The target is the bacterial Clp protease adapter protein ClpS: MAKTLSRPLLQQQNANRVGPTRKPGLDLLEKDEVKAKRPSMWNIVFYNDDYTSMDFVVFALIGVFHRSTEDALALTLAVHTQGKGIAGTYPFEIAEQKQCEVLLMAKIEEHPLRVEIERV

The starting binder is a nanobody: QVKLEESGGGLVQAGRSLRLSCAASEHLFSKSLLGWFRQAPGKERESVAVINSSGDFTSYADSVKGRFTISRDNAKKTLYLQMNSLKPEDTAVYYCAAFLRLGPGGESWGQGTQVTVSS

In silico complex, binder last:
């Protein structure tokens, strides 16, 4: 099952933005851009390394990406066996927030986990 | 010295049960993801079941869900695979594995134990 579970499941279509109370002088351009098209989707990708504990990866997938326990275990093994795995897929701002969250968690626990985002 | 040692394989009739055991060193057992993998002749090794270090989370291959159960005994530092309702397609060499960390140095494998299911 581990290989078939490497494909990300889009659990949530979240286009919500954190409050738009900043930068009123540029709102016109930003409003037009947001109104004109839906957000592009981005994959958050975990890469294999030689040091990060497997338990940390499982914990991050459950806690930050809300993966089921089965998916988290399978994805963790996929990162190890296939070199990388998609933790989740979100609009850009959410993907960036989750990337930063995982990187901070990894830094606190001294793991060199490489987390990138890439446009679908 | 062997870090992981499987036992309990053998020849069994279809529909019957078999229980595999894997003895692990204390460090590997307490801190690793542990799992059972199998490799049939001419095929690539595949994951069968995985359990995390605390035992709270498990994952199974679709082909074995409802038939196989992974478990651990912390006092004996032993990983188990209970295999019920065995089918000929379950015939393979079964391996115990421990995954401490990402990367090539982070995994350990047992020598494997043969399971043969006759019809």
């Amino acid at each position: 099952m581990a290989k078939t579970l490497s494909r990300p499941l889009l659990q949530q279509q979240n286009a919500n933005r954190v409050g738009p109370t900043r930068k009123p002088g540029l709102d016109l351009l930003e409003k037009d851009e947001v109104k004109a098209k839906r957000p592009s989707m981005w994959n958050i990708v975990f890469y294999n390394d030689d040091y990060t504990s497997m338990d940390f990866v499982v914990f991050a997938l459950i806690g930050v990406f809300h993966r089921s326990t089965e998916d988290a275990l399978a994805l963790t093994l996929a990162v190890h066996t296939q070199g990388k795995g998609i933790a989740g897929t979100y609009p850009f701002e959410i993907a960036e927030q989750k990337q930063c969250e995982v990187l901070l968690m990894a830094k606190i626990e001294e793991h060199p986990l490489r987390v990138e985002i890439e446009r679908v | 010295q062997v870090k992981l040692e499987e036992s309990g394989g053998g020849l069994v009739q279809a529909g019957r049960s078999l229980r595999l055991s894997c003895a692990a060193s204390e460090h590997l057992f307490s801190k690793s993801l542990l799992g059972w993998f199998r490799q049939a002749p001419g095929k690539e090794r595949e994951s069968v079941a995985v359990i995390n270090s605390s035992g709270d989370f498990t994952s199974y291959a679709d082909s074995v869900k409802g038939r196989f159960t992974i478990s651990r005994d912390n006092a004996k530092k032993t990983l188990y695979l209970q295999m019920n309702s065995l089918k000929p397609e379950d015939t393979a060499v079964y391996y115990c594995a421990a995954f401490l960390r990402l990367g090539p140095g982070g995994e350990s494998w047992g020598q494997g134990t043969q399971v043969t299911v006759s019809s």

The site on ClpS combines a polar loop, N48 to S53, with helical surfaces bearing M54, V58, L73, L77 and H80. The nanobody's CDR1 and CDR2 loops face the helices, while CDR3 reaches the polar loop and H80. Numbering is sequential along each chain and follows no antibody scheme. All structures here are computed models, and all binding outcomes are predictions drawn from them. Each variant is compared with the reference, the best design so far.

The first swap, L33T, replaces a CDR1 leucine that rests against target M54, V58 and L73. It is predicted to harm binding. The variant has no reliably modeled pose, so the reason must be inferred: threonine may be too short and polar for this hydrophobic patch.

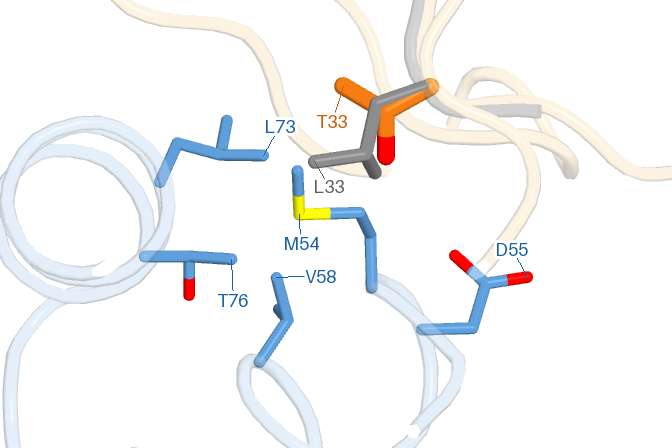
L33T overlaid on the reference pose near target M54, V58 and L73, with the old side chain gray, the new one orange and target residues blue. Dashes in these pictures mark polar contacts in a single prediction; the text goes by what most predictions agree on, which may be fewer bonds.

L33A trims the same leucine to a methyl group. As a result, predicted affinity is lost, and the pose is again uncertain. Alanine adds no polarity, which suggests that losing nonpolar bulk is costly in itself.

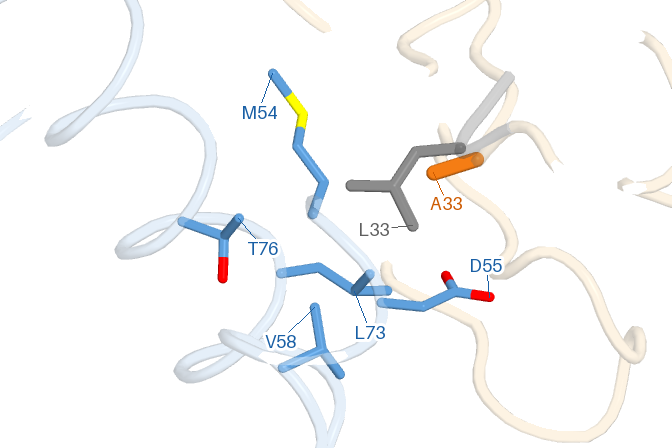
L33A beside target M54, V58 and L73.

In CDR3, P104I replaces a proline that only grazes target D50. The swap keeps predicted affinity near baseline and is not retained. Isoleucine merely brushes D50 and H80, apparently adding little, although the binder's L102 backbone gains a hydrogen bond to H80.

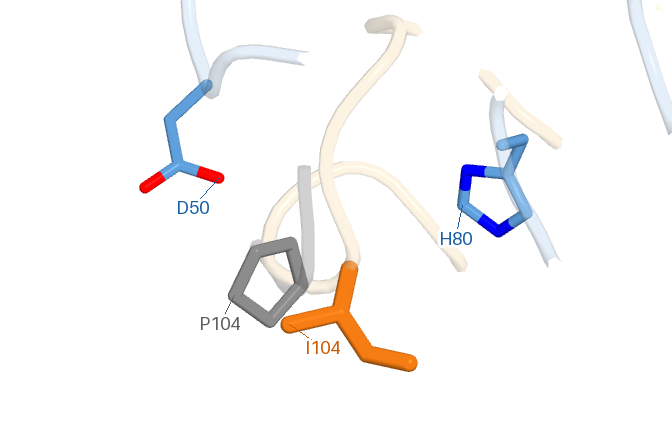
P104I near target D50 and H80.

S59E puts an acid in CDR2, where serine lies against target E70 and L73. For predicted binding, this is inconsequential, and the reference stands. Glutamate settles against target T69 instead, perhaps trading one modest contact for another.

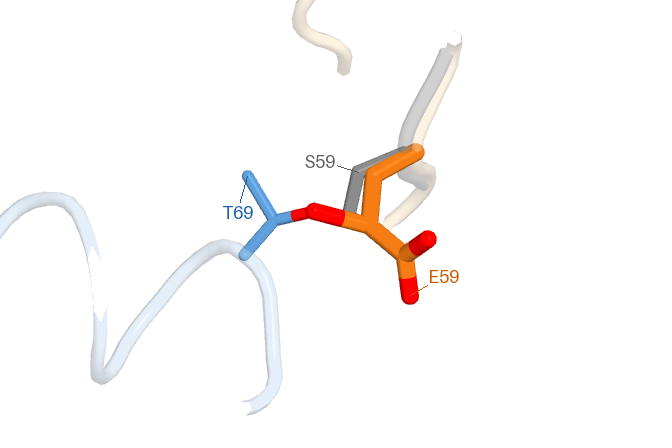
S59E beside target T69, with the old binder overlaid on the new pose.

L102K alters a CDR3 leucine that nestles among target N48, D49, T52, M54, V79 and H80 and shares a backbone hydrogen bond with T52. Predicted affinity is lost as a result. No dependable pose emerges, but burying a charge in this partly nonpolar pocket is probably costly.

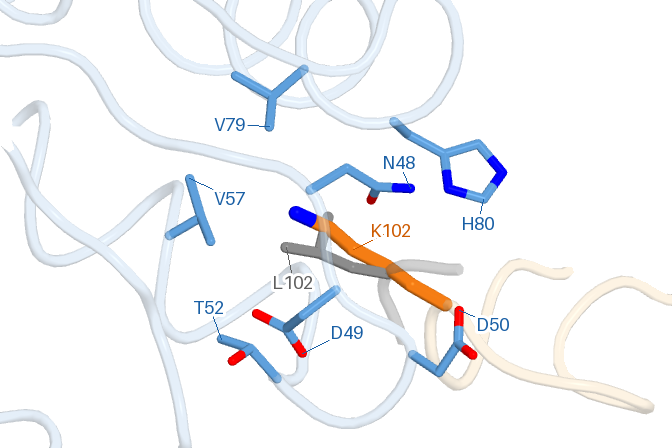
L102K among target N48, D49, T52, V79 and H80.

L33N offers target M54, V58 and L73 an amide of roughly leucine's shape. Relative to the reference, it lowers predicted affinity. The pose is unresolved, yet the result fits the idea that this patch needs a substantial hydrophobic partner.

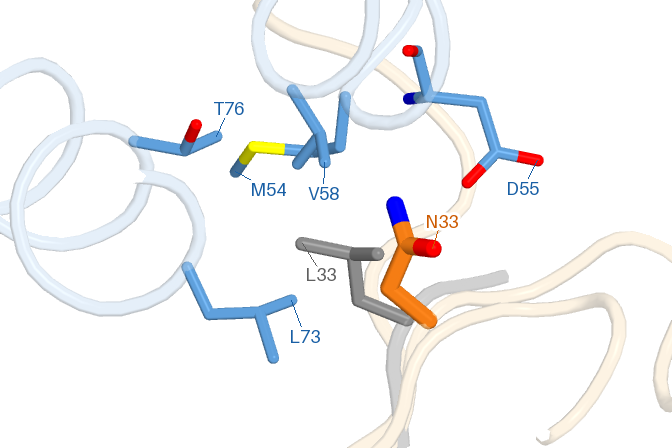
L33N overlaid on the reference pose near target M54, V58 and L73.

P104R places arginine where proline skims target D50. For predicted binding, the swap is highly beneficial, and this variant becomes the reference. Arginine lies against target H80 and T81 and hydrogen-bonds to the T81 backbone. The backbones of binder R101 and L102 gain bonds to H80, and framework F37 meets target L77, though L102 loses contact with D49. A long side chain with a hydrogen-bonding tip seems to secure the surrounding loop.

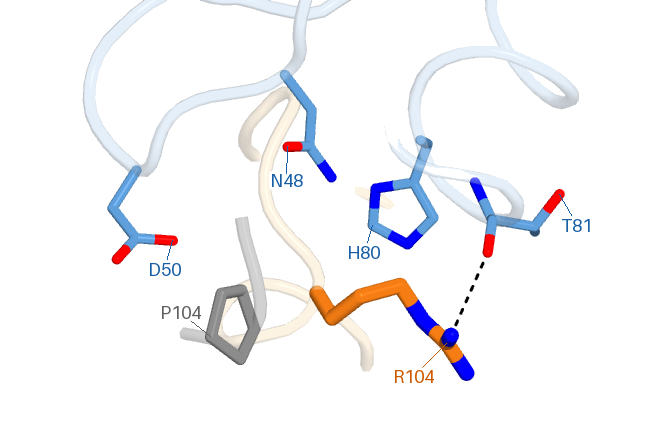
P104R with target N48, D50, H80 and T81.

L100W enlarges a CDR3 residue in glancing contact with target S53 and M54. Predicted affinity is gained, and the swap is carried forward. Tryptophan only brushes those residues and T52, while binder E107 stops packing against target H80, so the contacts do not explain the gain.

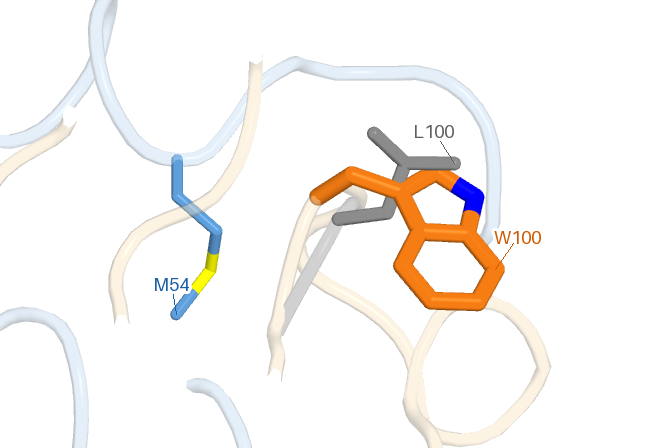
L100W next to target M54.

The next variant pairs F57L with L102G. In CDR2, F57 covers target V58, F59, I62, T69 and L73, while L102 sits among target N48, T52, M54, V57 and V79. Together the swaps sharply lower predicted affinity. The pose shifts, L57 keeps only F59, G102 has no stable contact, and binder K65 loses its salt bridge to target E70. New hydrogen bonds from binder R101 do not compensate. Lost hydrophobic packing is the likely cause, though the two swaps cannot be weighed separately here.

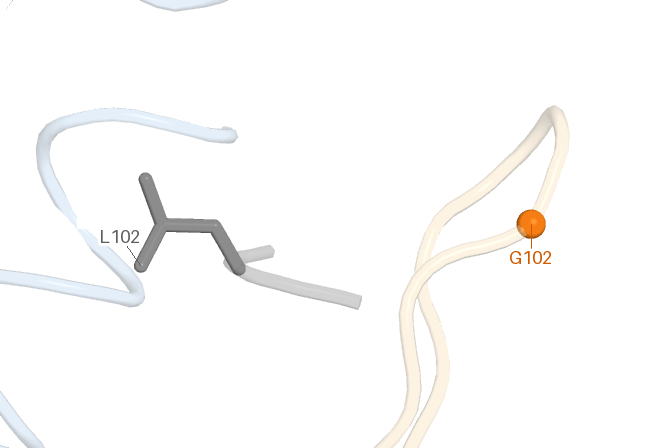
L102G with the old binder overlaid on the new pose and no target residue close enough to draw.

R104F substitutes an aromatic ring for the arginine that touches target H80 and bonds to the T81 backbone. The predicted effect on binding is harmful. The T81 bond disappears, as do the bonds from the binder's R101 and L102 backbones to H80, although others form to target D50 and M54. Bulk alone apparently cannot replace arginine's polar tip.

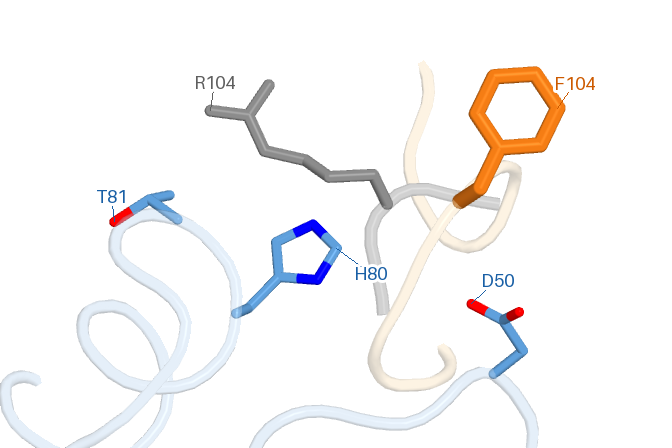
R104F with target D50, H80 and T81.

E107Q neutralizes a CDR3 glutamate that hydrogen-bonds to target H80. As a result, predicted affinity is lost. Glutamine keeps the bond and adds packing, but the binder's G103 backbone loses a bond to H80. The histidine may prefer a negatively charged partner.

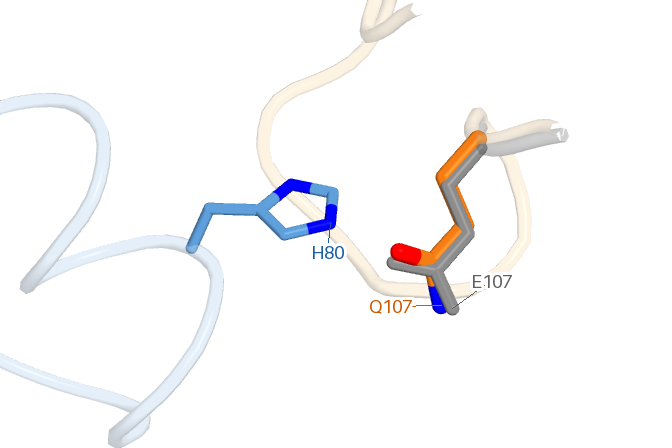
E107Q beside target H80.

F57I removes the ring spanning target V58, F59, I62, T69 and L73. Against the reference, this lowers predicted affinity. Isoleucine reaches only T69 and L73, suggesting that the patch is too broad for a smaller, branched side chain.

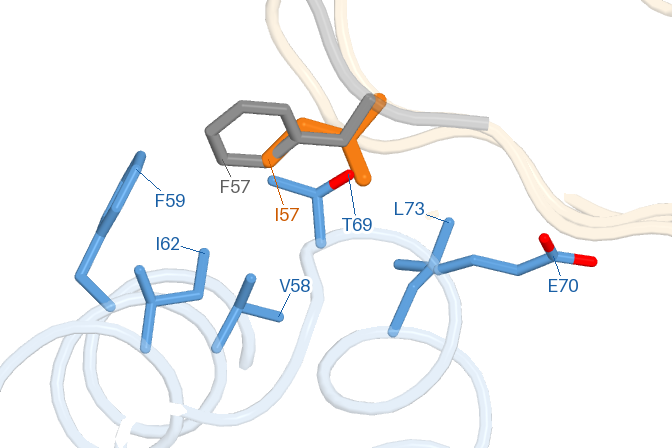
F57I facing target V58, F59, I62, T69 and L73.

L102P changes the pocket leucine, whose backbone bonds to target T52 and H80. It is predicted to be very harmful to binding, and no trustworthy pose is found. Proline lacks both leucine's reach and a backbone NH, so packing and hydrogen bonding may suffer together.

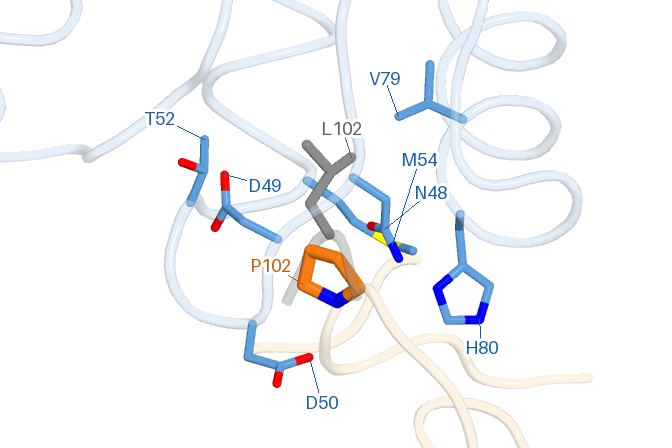
L102P among target N48, T52, M54, V79 and H80.

L102R puts arginine in place of that leucine, amid target N48, T52, M54, V57 and V79. Much predicted affinity is lost. The binder cannot be placed with confidence; as with lysine, a long, charged side chain probably suits the pocket poorly.

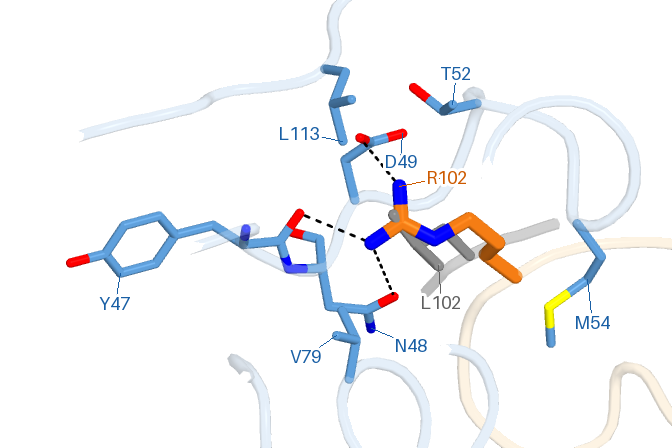
L102R among target Y47, N48, M54, V79 and L113.

R101K exchanges one base for another in CDR3. The arginine lies against target D50 and Y51, bonds to the Y51 backbone, and uses its own backbone to bond to H80. The swap raises predicted affinity and joins the reference. Lysine preserves all these contacts, and the binder's R104 backbone gains a bond to D50. The slimmer side chain may let the loop settle better beside this acid.

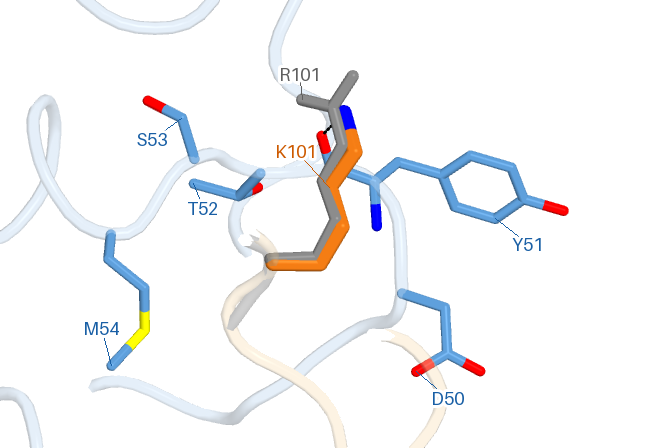
R101K alongside target D50, Y51 and T52.

E107A removes the carboxylate that bonds to target H80. For predicted binding, this is very harmful. Alanine scarcely reaches the histidine. Taken with the milder loss for glutamine, the result suggests that both the hydrogen bond and the charge contribute.

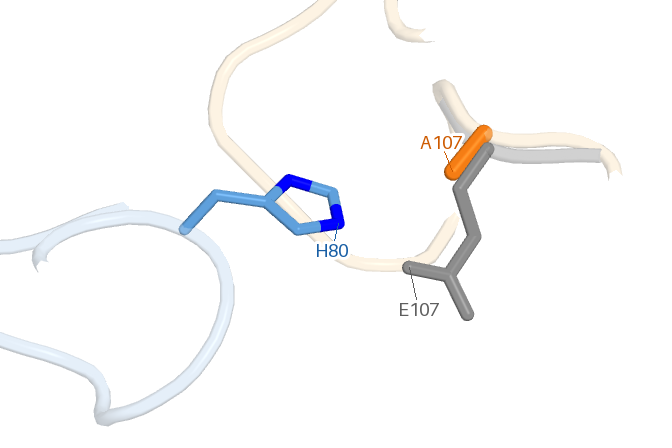
E107A beside target H80.

L33Y and G105K come together. In the reference, L33 touches target M54 and L73, and the backbone of G105 in CDR3 bonds to target D50. Predicted affinity is gained, and both swaps are kept. Tyrosine spreads across target M54, V58, L73, T76 and L77 and bonds to the L73 backbone, while lysine retains the D50 bond and packs against that acid. Binder S59 gains a bond to the backbone of target E70 as the K65 salt bridge is lost. Fuller hydrophobic coverage and charge complementarity are both plausible reasons, and neither swap can be credited alone.

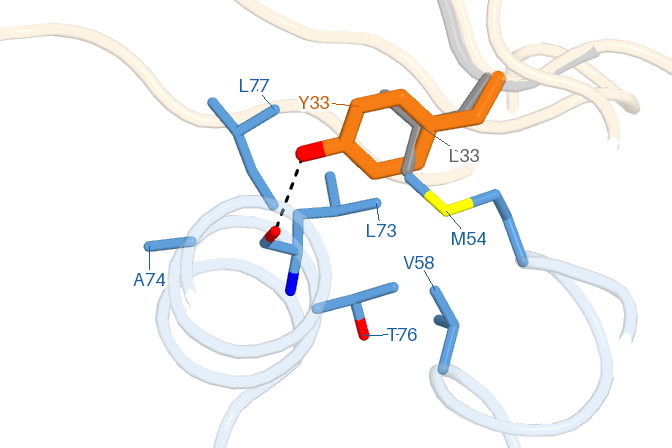
L33Y against target M54, V58, L73, T76 and L77.

L102Y enlarges the leucine now held by target N48, T52, V57 and V79. Relative to the reference, it greatly lowers predicted affinity. Tyrosine touches more of the pocket and bonds to the backbone of target T76. However, binder K101 loses its packing on D50 and its bonds to Y51 and H80, bonding to the D50 backbone instead. The ring seems to fit only by disturbing its neighbor, so added contacts need not mean a better design.

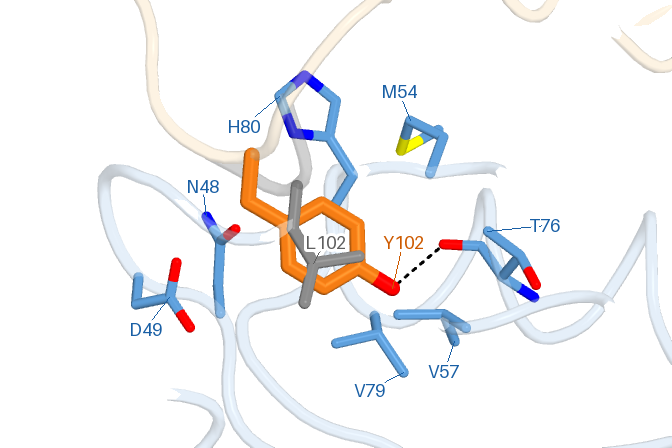
L102Y among target N48, M54, V57, T76, V79 and H80.

The best design overall carries L33Y, L100W, R101K, P104R and G105K. Its interface is modeled with confidence, and it is predicted to bind far better than the starting nanobody.

Its sequence is: QVKLEESGGGLVQAGRSLRLSCAASEHLFSKSYLGWFRQAPGKERESVAVINSSGDFTSYADSVKGRFTISRDNAKKTLYLQMNSLKPEDTAVYYCAAFWKLGRKGESWGQGTQVTVSS

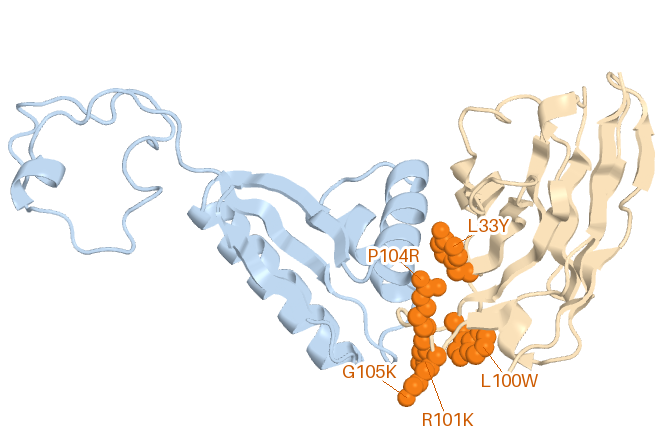
The final complex, with ClpS pale blue, the nanobody pale orange and side chains that differ from the start as orange spheres.

Against ClpS, the predictions favor a binder that seats leucine at position 102 in the pocket between the polar loop and target V79, then secures CDR3 with hydrogen bonds. Arginine at 104 reaches the backbone of target T81, glutamate at 107 engages target H80, and lysine at 101 lies along target D50 and Y51. Tryptophan at 100 also helps, for unclear reasons. On the helices, broad hydrophobic side chains are preferred: phenylalanine at 57, and leucine or tyrosine at 33, with tyrosine supported only in combination with lysine at 105.

The predictions argue against small or small polar residues at 33, smaller aliphatic residues at 57, purely hydrophobic replacements for arginine at 104, and loss of the acid at 107. Position 102 appears least forgiving, since positive charge, proline and a bulky aromatic ring all weaken predicted binding there.